Researcher: A tyrosine sits among the leucines and valines of a helical stretch in our target, the DUF721 domain-containing protein from Luteibaculum oceani. The binder is an 86-residue miniprotein.

Target: MLFTLSIKRQNSEPLGAVIKRLLKAYRLNDKYYKVAIEEEWKQLMGPLITKHTESIYYKEGKLVIKLSSAVLRQELSFGKEKIMRSINKALGEPIIKTVELR

Starting binder: DEEENLSAEELLKILKDIIEGAKPKSEEARKKALKFAKRLKREFISQKDEKGFASFMKALRIFKKIYKKDKDKAEALKFIIEELEK

This is the structural model for those sequences.
Amino acid sequence: MLFTLSIKRQNSEPLGAVIKRLLKAYRLNDKYYKVAIEEEWKQLMGPLITKHTESIYYKEGKLVIKLSSAVLRQELSFGKEKIMRSINKALGEPIIKTVELR
Amino acid sequence: DEEENLSAEELLKILKDIIEGAKPKSEEARKKALKFAKRLKREFISQKDEKGFASFMKALRIFKKIYKKDKDKAEALKFIIEELEK
Repeated sequence: MLFTLSIKRQNSEPLGAVIKRLLKAYRLNDKYYKVAIEEEWKQLMGPLITKHTESIYYKEGKLVIKLSSAVLRQELSFGKEKIMRSINKALGEPIIKTVELR
Repeated sequence: DEEENLSAEELLKILKDIIEGAKPKSEEARKKALKFAKRLKREFISQKDEKGFASFMKALRIFKKIYKKDKDKAEALKFIIEELEK
């Protein structure tokens, strides 16, 4: 998704900004983004890599992905920055600051 | 109103009503939440904003997963999502 949340109306705030205000009011930021990242990870990496993804952890900009295959971990480590940028672009904002593969 | 401008405050209220109505103990509250969700859908359609609607649906699915341990709320969100997909 390219993939900014917006409603194109005069005098209206984009939907993405409204969602951010809602998340802040309910203190749901980390939970929301963890789920959003999990969805984007599945779409970005496909079924093989998703099958080997043991867990995903996200808090305050730090993304940690635990993989069950050392070969995949090695291969994906070369693309950590590209993974981060792709997910951030899909979410429309830079919520991931660091990526760790374990 | 002049109208048809959906202000940030109105949009926030609609989203809150959908999410809070997705925790209904009665069918009446669920119908009200669906009414708000359908109003927002019509607004995206009238603006020809398919990407906005897709993003709205994605947000609802994410909220359903956030509240997966609150089965009443998750089921109500599932109902609303399914009705909007028709």

Modeller: Every structure and effect on binding here is a model's estimate, with nothing measured. Each mutant of the binder is compared with the reference, the best design so far.

Researcher: What does Glu4→Thr/Ala59→Lys do?

Modeller: The starting binder has no reliable placement, so neither residue has known partners. This mutant is predicted to diminish binding. Its placement is also uncertain, leaving no contacts to explain why.

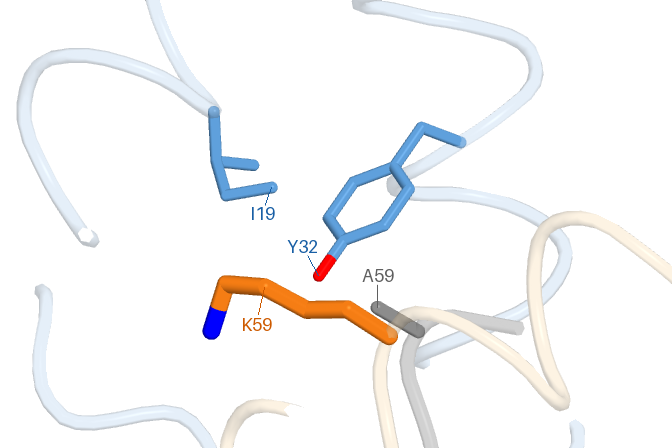
Ala59→Lys near target Ile19 and Tyr32, with the old side chain gray, the new one orange and target residues blue. Dashes in these pictures mark polar contacts in a single prediction; the description keeps to bonds found in a majority of the models.

Researcher: And Leu11→Phe/Leu15→Arg/Lys58→Arg?

Modeller: The leucines are in helix 1 and the lysine in helix 3, all without assignable contacts. Computed binding goes down. Again no dependable pose emerges, so the cause is unclear.

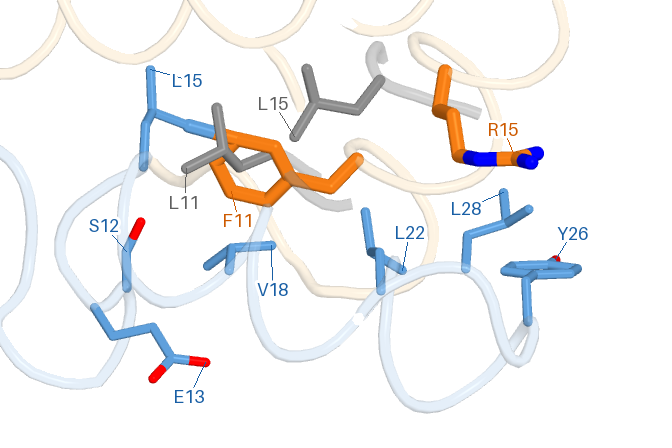
Leu11→Phe/Leu15→Arg near target Leu15, Val18, Leu22 and Tyr26.

Researcher: What about Phe63→Ile/Glu85→Lys?

Modeller: These lie in helices 3 and 4, with no established partners. The mutant comes out ahead in the prediction and becomes the reference. A credible pose appears, with Ile63 against target Tyr32 and Lys85 making no lasting contact. Isoleucine may fit where a ring was too bulky, though the two mutations are not separated.

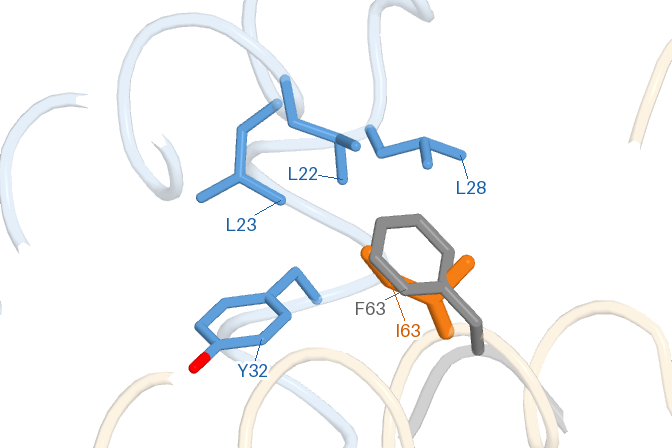
Phe63→Ile among target Leu22, Leu23, Leu28 and Tyr32.

Researcher: How does Phe36→Gln/Ile66→Glu fare?

Modeller: Phe36, in helix 2, makes no regular target contact, while Ile66, in helix 3, rests on target Lys31 and Tyr32. Predicted binding falls, and the pose becomes uncertain. Glutamate may be costly to bury against that ring, or losing Phe36 may loosen the binder's core.

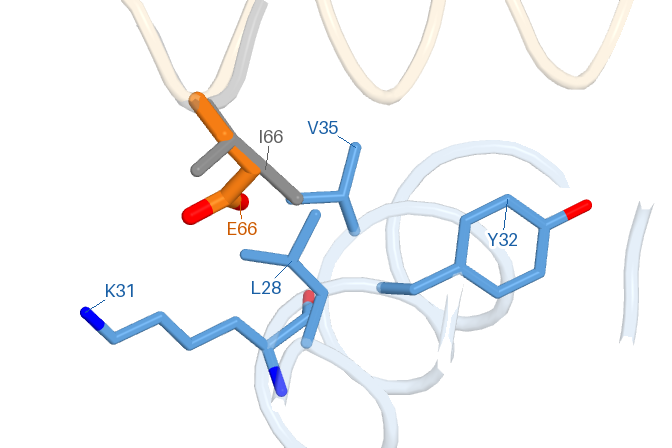
Ile66→Glu laid onto the earlier pose, near target Lys31, Tyr32 and Val35.

Researcher: Suppose we take Lys16→Tyr/Ile62→Leu.

Modeller: Lys16 leans on target Tyr26, and Ile62 on target Tyr32, Val35 and Ala36. Computed binding is about level, so the reference stays. Tyr16 adds target Leu22 and Leu62 adds target Glu39, but the pose shifts. Binder Glu9 and Asp17 gain contacts while binder Leu11, Leu12 and Leu15 lose some, so the changes may cancel.

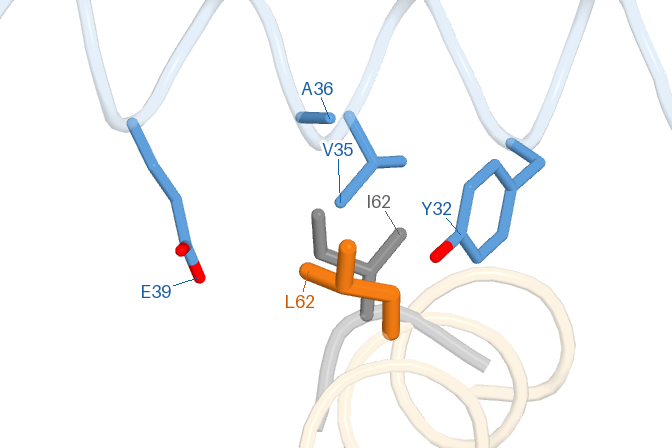
Ile62→Leu beside target Tyr32, Val35, Ala36 and Glu39.

Researcher: What happens with Glu9→Val alone?

Modeller: Glu9, in helix 1, has no persistent target partner. The mutant comes out behind in the prediction, without a trustworthy pose. Contacts do not explain this, although valine is generally a poorer helix former than glutamate.

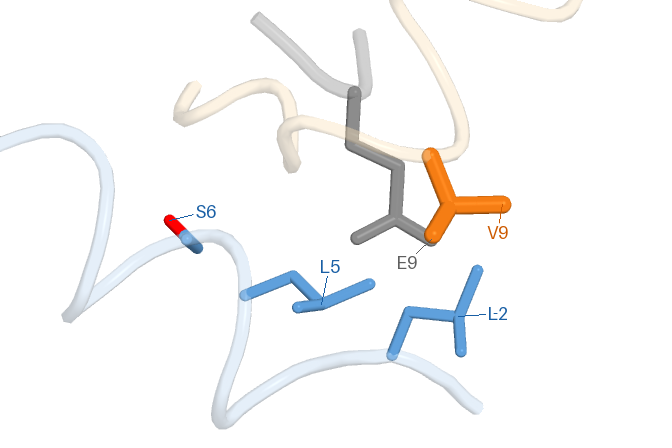
Glu9→Val near target Leu2, Leu5 and Ser6.

Researcher: And Tyr67→Val?

Modeller: Tyr67, in helix 3, only grazes target Tyr26 and Leu28. Computed binding drops sharply, and the placement becomes unreliable. The ring apparently does more than its light contact suggests, perhaps covering an edge of the interface that valine cannot reach.

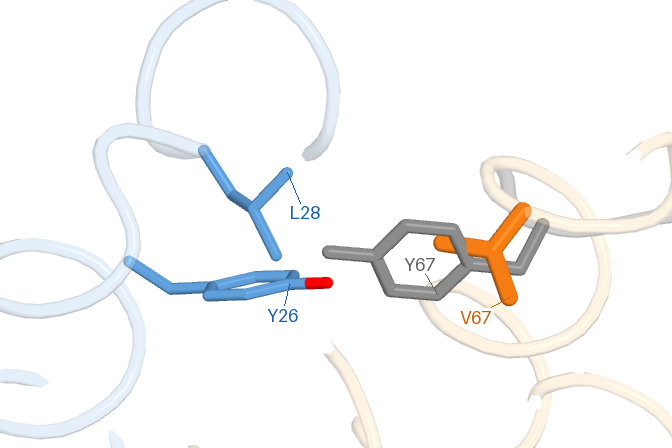
Tyr67→Val beside target Tyr26 and Leu28.

Researcher: What does Met57→Ile give?

Modeller: Met57 is in helix 3 but has no steady hold on the target. The mutation is predicted to boost binding and is kept. Ile57 has no hold either, but binder Leu40 replaces binder Phe44 against target Leu15. The benefit may come indirectly, through the binder's internal packing.

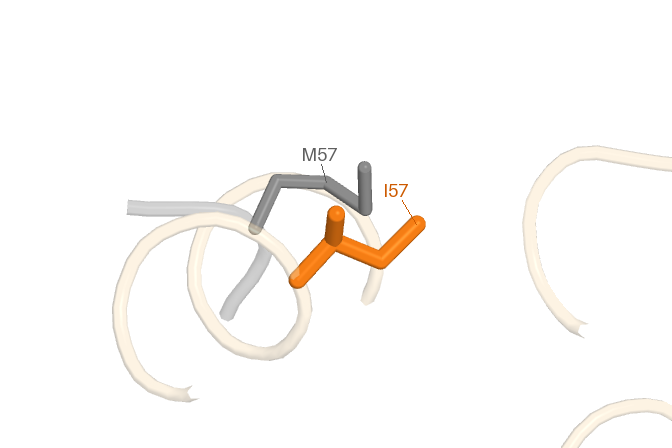
Met57→Ile, with no target residue close enough to draw.

Researcher: How about Glu3→Lys?

Modeller: Glu3 lies in the opening loop, clear of the target. Predicted binding is essentially unchanged, and the reference stands. Lys3 also stays clear, which probably makes its charge unimportant, though binder Phe44 returns to target Leu15.

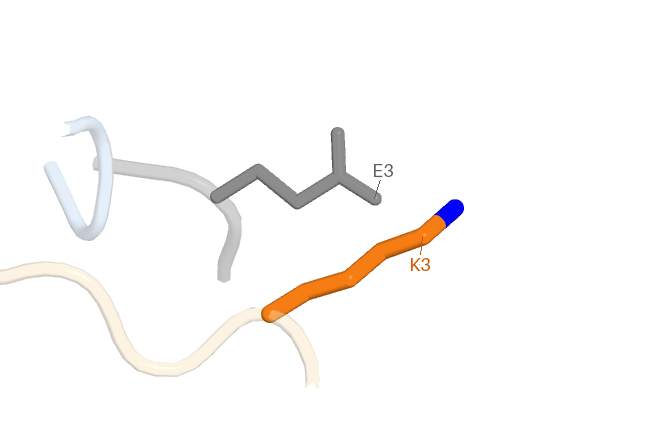
Glu3→Lys, with the old binder laid onto the new pose and no target residue close enough to draw.

Researcher: What comes of Leu11→Lys/Ala59→Ser?

Modeller: Leu11 touches target Val18, and Ala59 nestles against target Ile19 and Tyr32. Computed binding goes up, making this the reference. Lys11 spans target Leu15 and Val18, presumably using its hydrocarbon stem. Ser59 keeps alanine's partners and hydrogen-bonds to Tyr32. Binder Phe44 gains target Leu15, while binder Phe56 leaves Val18. Either mutation could be responsible.

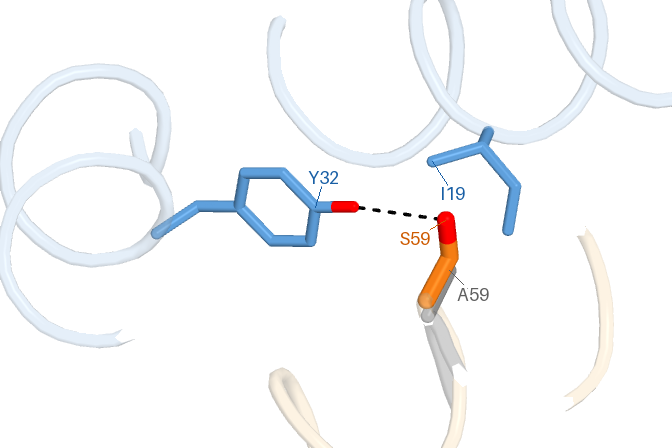
Ala59→Ser beside target Ile19 and Tyr32.

Researcher: And Glu9→Asp/Tyr67→Phe?

Modeller: In this reference, Glu9 brushes target Arg21 and Tyr67 lies on target Leu28. The pair is predicted to boost binding and carries forward. Asp9 forms a salt bridge with Arg21, and Phe67 contacts both target Tyr26 and Leu28, although binder Lys16 leaves Tyr26. A better-placed charge and a more hydrophobic ring could each contribute.

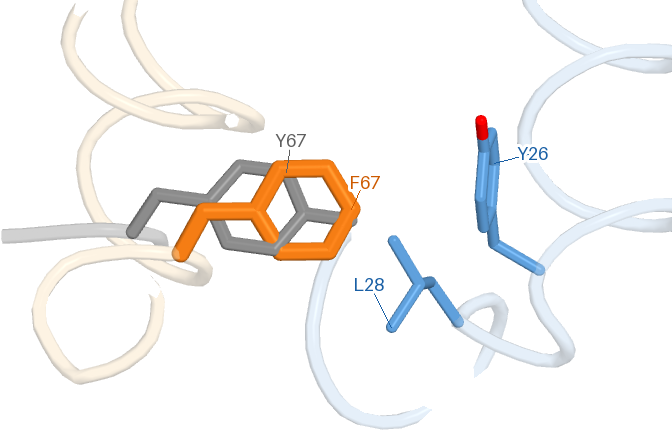
Tyr67→Phe against target Tyr26 and Leu28.

Researcher: Where does Pro24→Asp/Ala29→Ile/Ser59→Ala land?

Modeller: Pro24 and Ala29, in helices 1 and 2, have no stable target contacts, whereas Ser59 has its packing and hydrogen bond. The mutant comes out ahead in the prediction and takes over as reference. Asp24 and Ile29 remain off the target, and Ala59 retains target Ile19 and Tyr32 without the hydrogen bond, which therefore looks dispensable. The contacts do not explain the gain, but a steadier fold might.

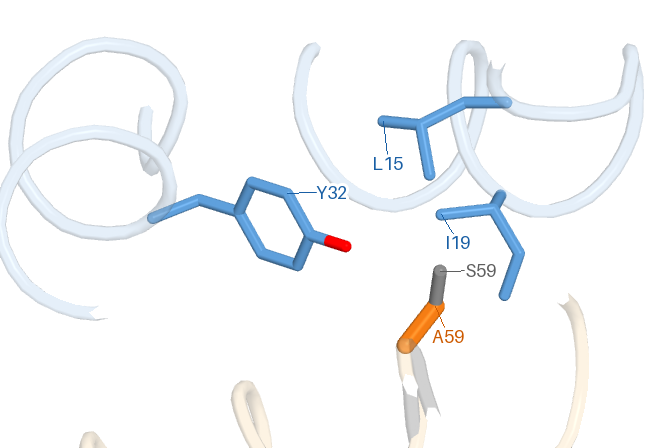
Ser59→Ala near target Leu15, Ile19 and Tyr32, with the old binder laid onto the new pose.

Researcher: What of Ala8→Val/Ala59→Pro/Ile62→Met?

Modeller: Ala8 skims target Val18 and Arg21. Ala59 meets target Ile19 and Tyr32, and Ile62 covers target Tyr32, Val35 and Ala36. Computed binding goes down steeply. Yet Val8 touches target Pro14, Ala17, Val18 and Arg21, Pro59 keeps the same partners, and Met62 adds target Glu39. Binder Leu60 gains Ile19, while binder Lys16 loses target Ala25. Proline may strain helix 3 enough to outweigh the extra contacts, though it is not tested alone.

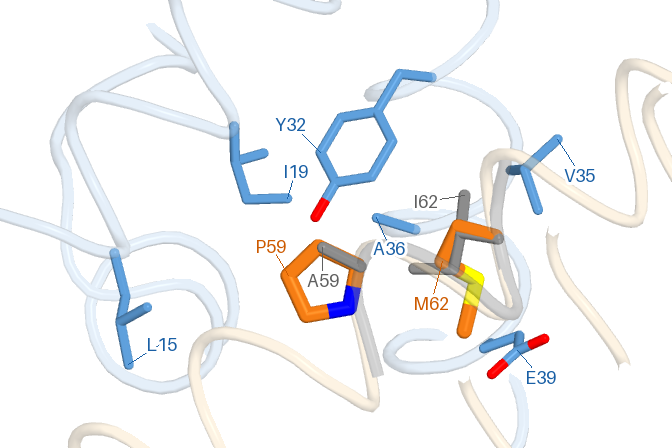
Ile62→Met/Ala59→Pro near target Ile19, Tyr32, Val35 and Glu39.

Researcher: How does Leu15→Ala/Phe53→Ile/Ile62→Leu compare?

Modeller: Binder Leu15 presses on target Leu22, Phe53 has no regular target partner, and Ile62 sits on its usual patch. This mutant falls far behind in the prediction, with no convincing pose. Leu62 appeared earlier without a net loss, so suspicion falls on a gap left by Ala15 or on disturbed internal packing around position 53.

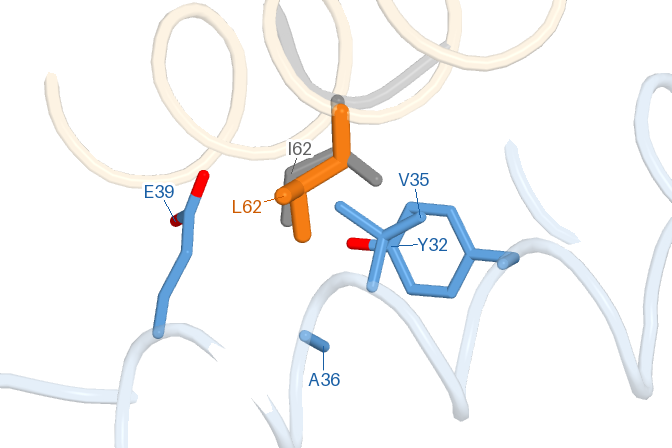
Ile62→Leu laid onto the earlier pose, near target Tyr32, Val35 and Ala36.

Researcher: And Leu12→Ile/Ile19→Thr/Lys58→Tyr?

Modeller: Leu12 contacts target Arg21 and Leu22, binder Ile19 contacts target Leu22 and Tyr26, and Lys58 forms a salt bridge with target Glu40. The combination is predicted to diminish binding greatly, and the pose is no longer dependable. Reshaping one hydrophobic contact, making another polar and removing a charge pair could all hurt.

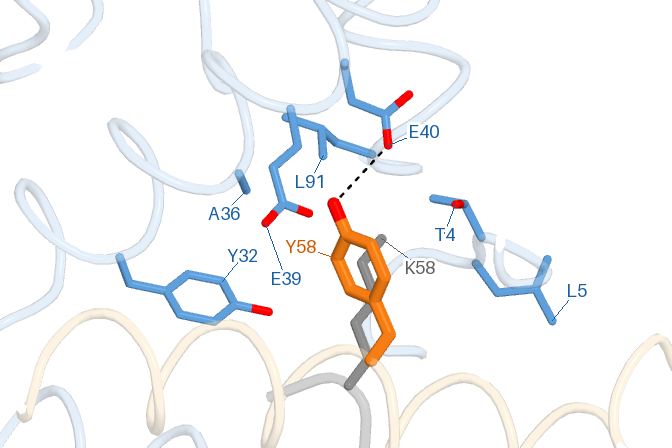
Lys58→Tyr near target Tyr32, Ala36, Glu39 and Glu40.

Researcher: What does Ala76→Leu/Ile80→Leu do?

Modeller: Both residues are in helix 4, without lasting target contacts. Computed binding holds about steady, so the reference remains. Neither leucine engages the target, probably explaining the lack of effect, though binder Lys16 slips off target Ala25.

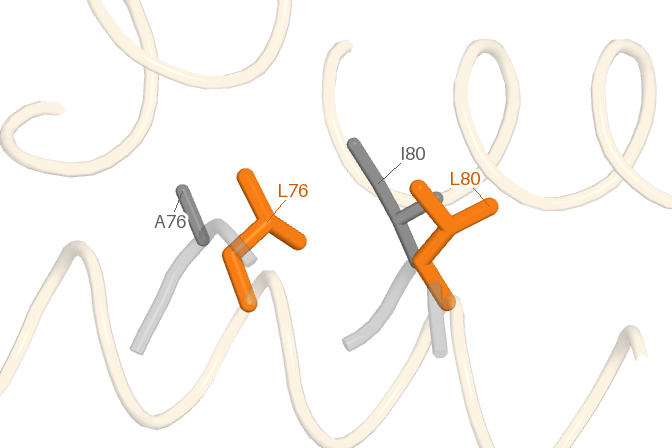
Ala76→Leu/Ile80→Leu, with no target residue close enough to draw.

Researcher: Which design is best overall?

Modeller: The one carrying Glu9→Asp/Leu11→Lys/Pro24→Asp/Ala29→Ile/Met57→Ile/Phe63→Ile/Tyr67→Phe/Glu85→Lys. Its predicted binding is far better than the start's, and its modelled interface is confident.

Its sequence: DEEENLSADEKLKILKDIIEGAKDKSEEIRKKALKFAKRLKREFISQKDEKGFASFIKALRIIKKIFKKDKDKAEALKFIIEELKK

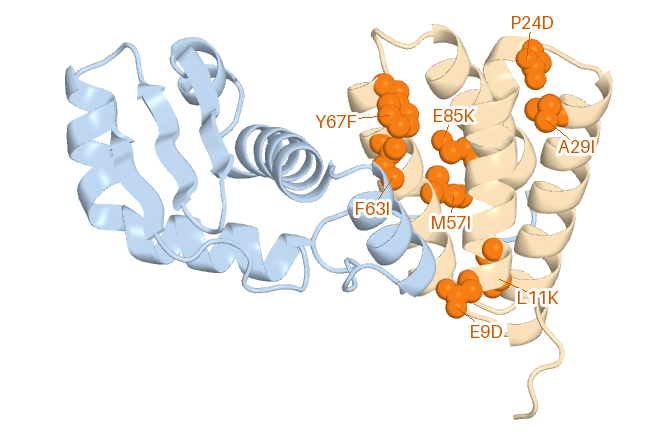
The whole final complex, with the target pale blue, the binder pale orange and side chains that differ from the start as orange spheres.

Researcher: So what does this target want from a binder?

Modeller: The predictions favor two helices laying hydrophobic side chains across the site. From binder helix 3, Ile62, Ile63, Ile66 and a small residue at 59 surround target Tyr32. Phe56 covers target Val18 and Ile19, and an aromatic ring at 67 meets target Tyr26 and Leu28. From helix 1, Leu12, Leu15 and Ile19 gather on target Leu22, while Lys11 rests on target Val18.

Around the rim, the favored design offers complementary polar groups. Binder Asp9 pairs with target Arg21, Lys58 with target Glu40, and Arg61 and Lys65 with target Glu39, while binder Glu20 hydrogen-bonds to target Tyr26.

The predictions argue against valine at binder positions 9 and 67. Less certainly, since these mutations come in groups, they discourage proline at 59, an acid at 66, and smaller or polar residues at 15 and 19.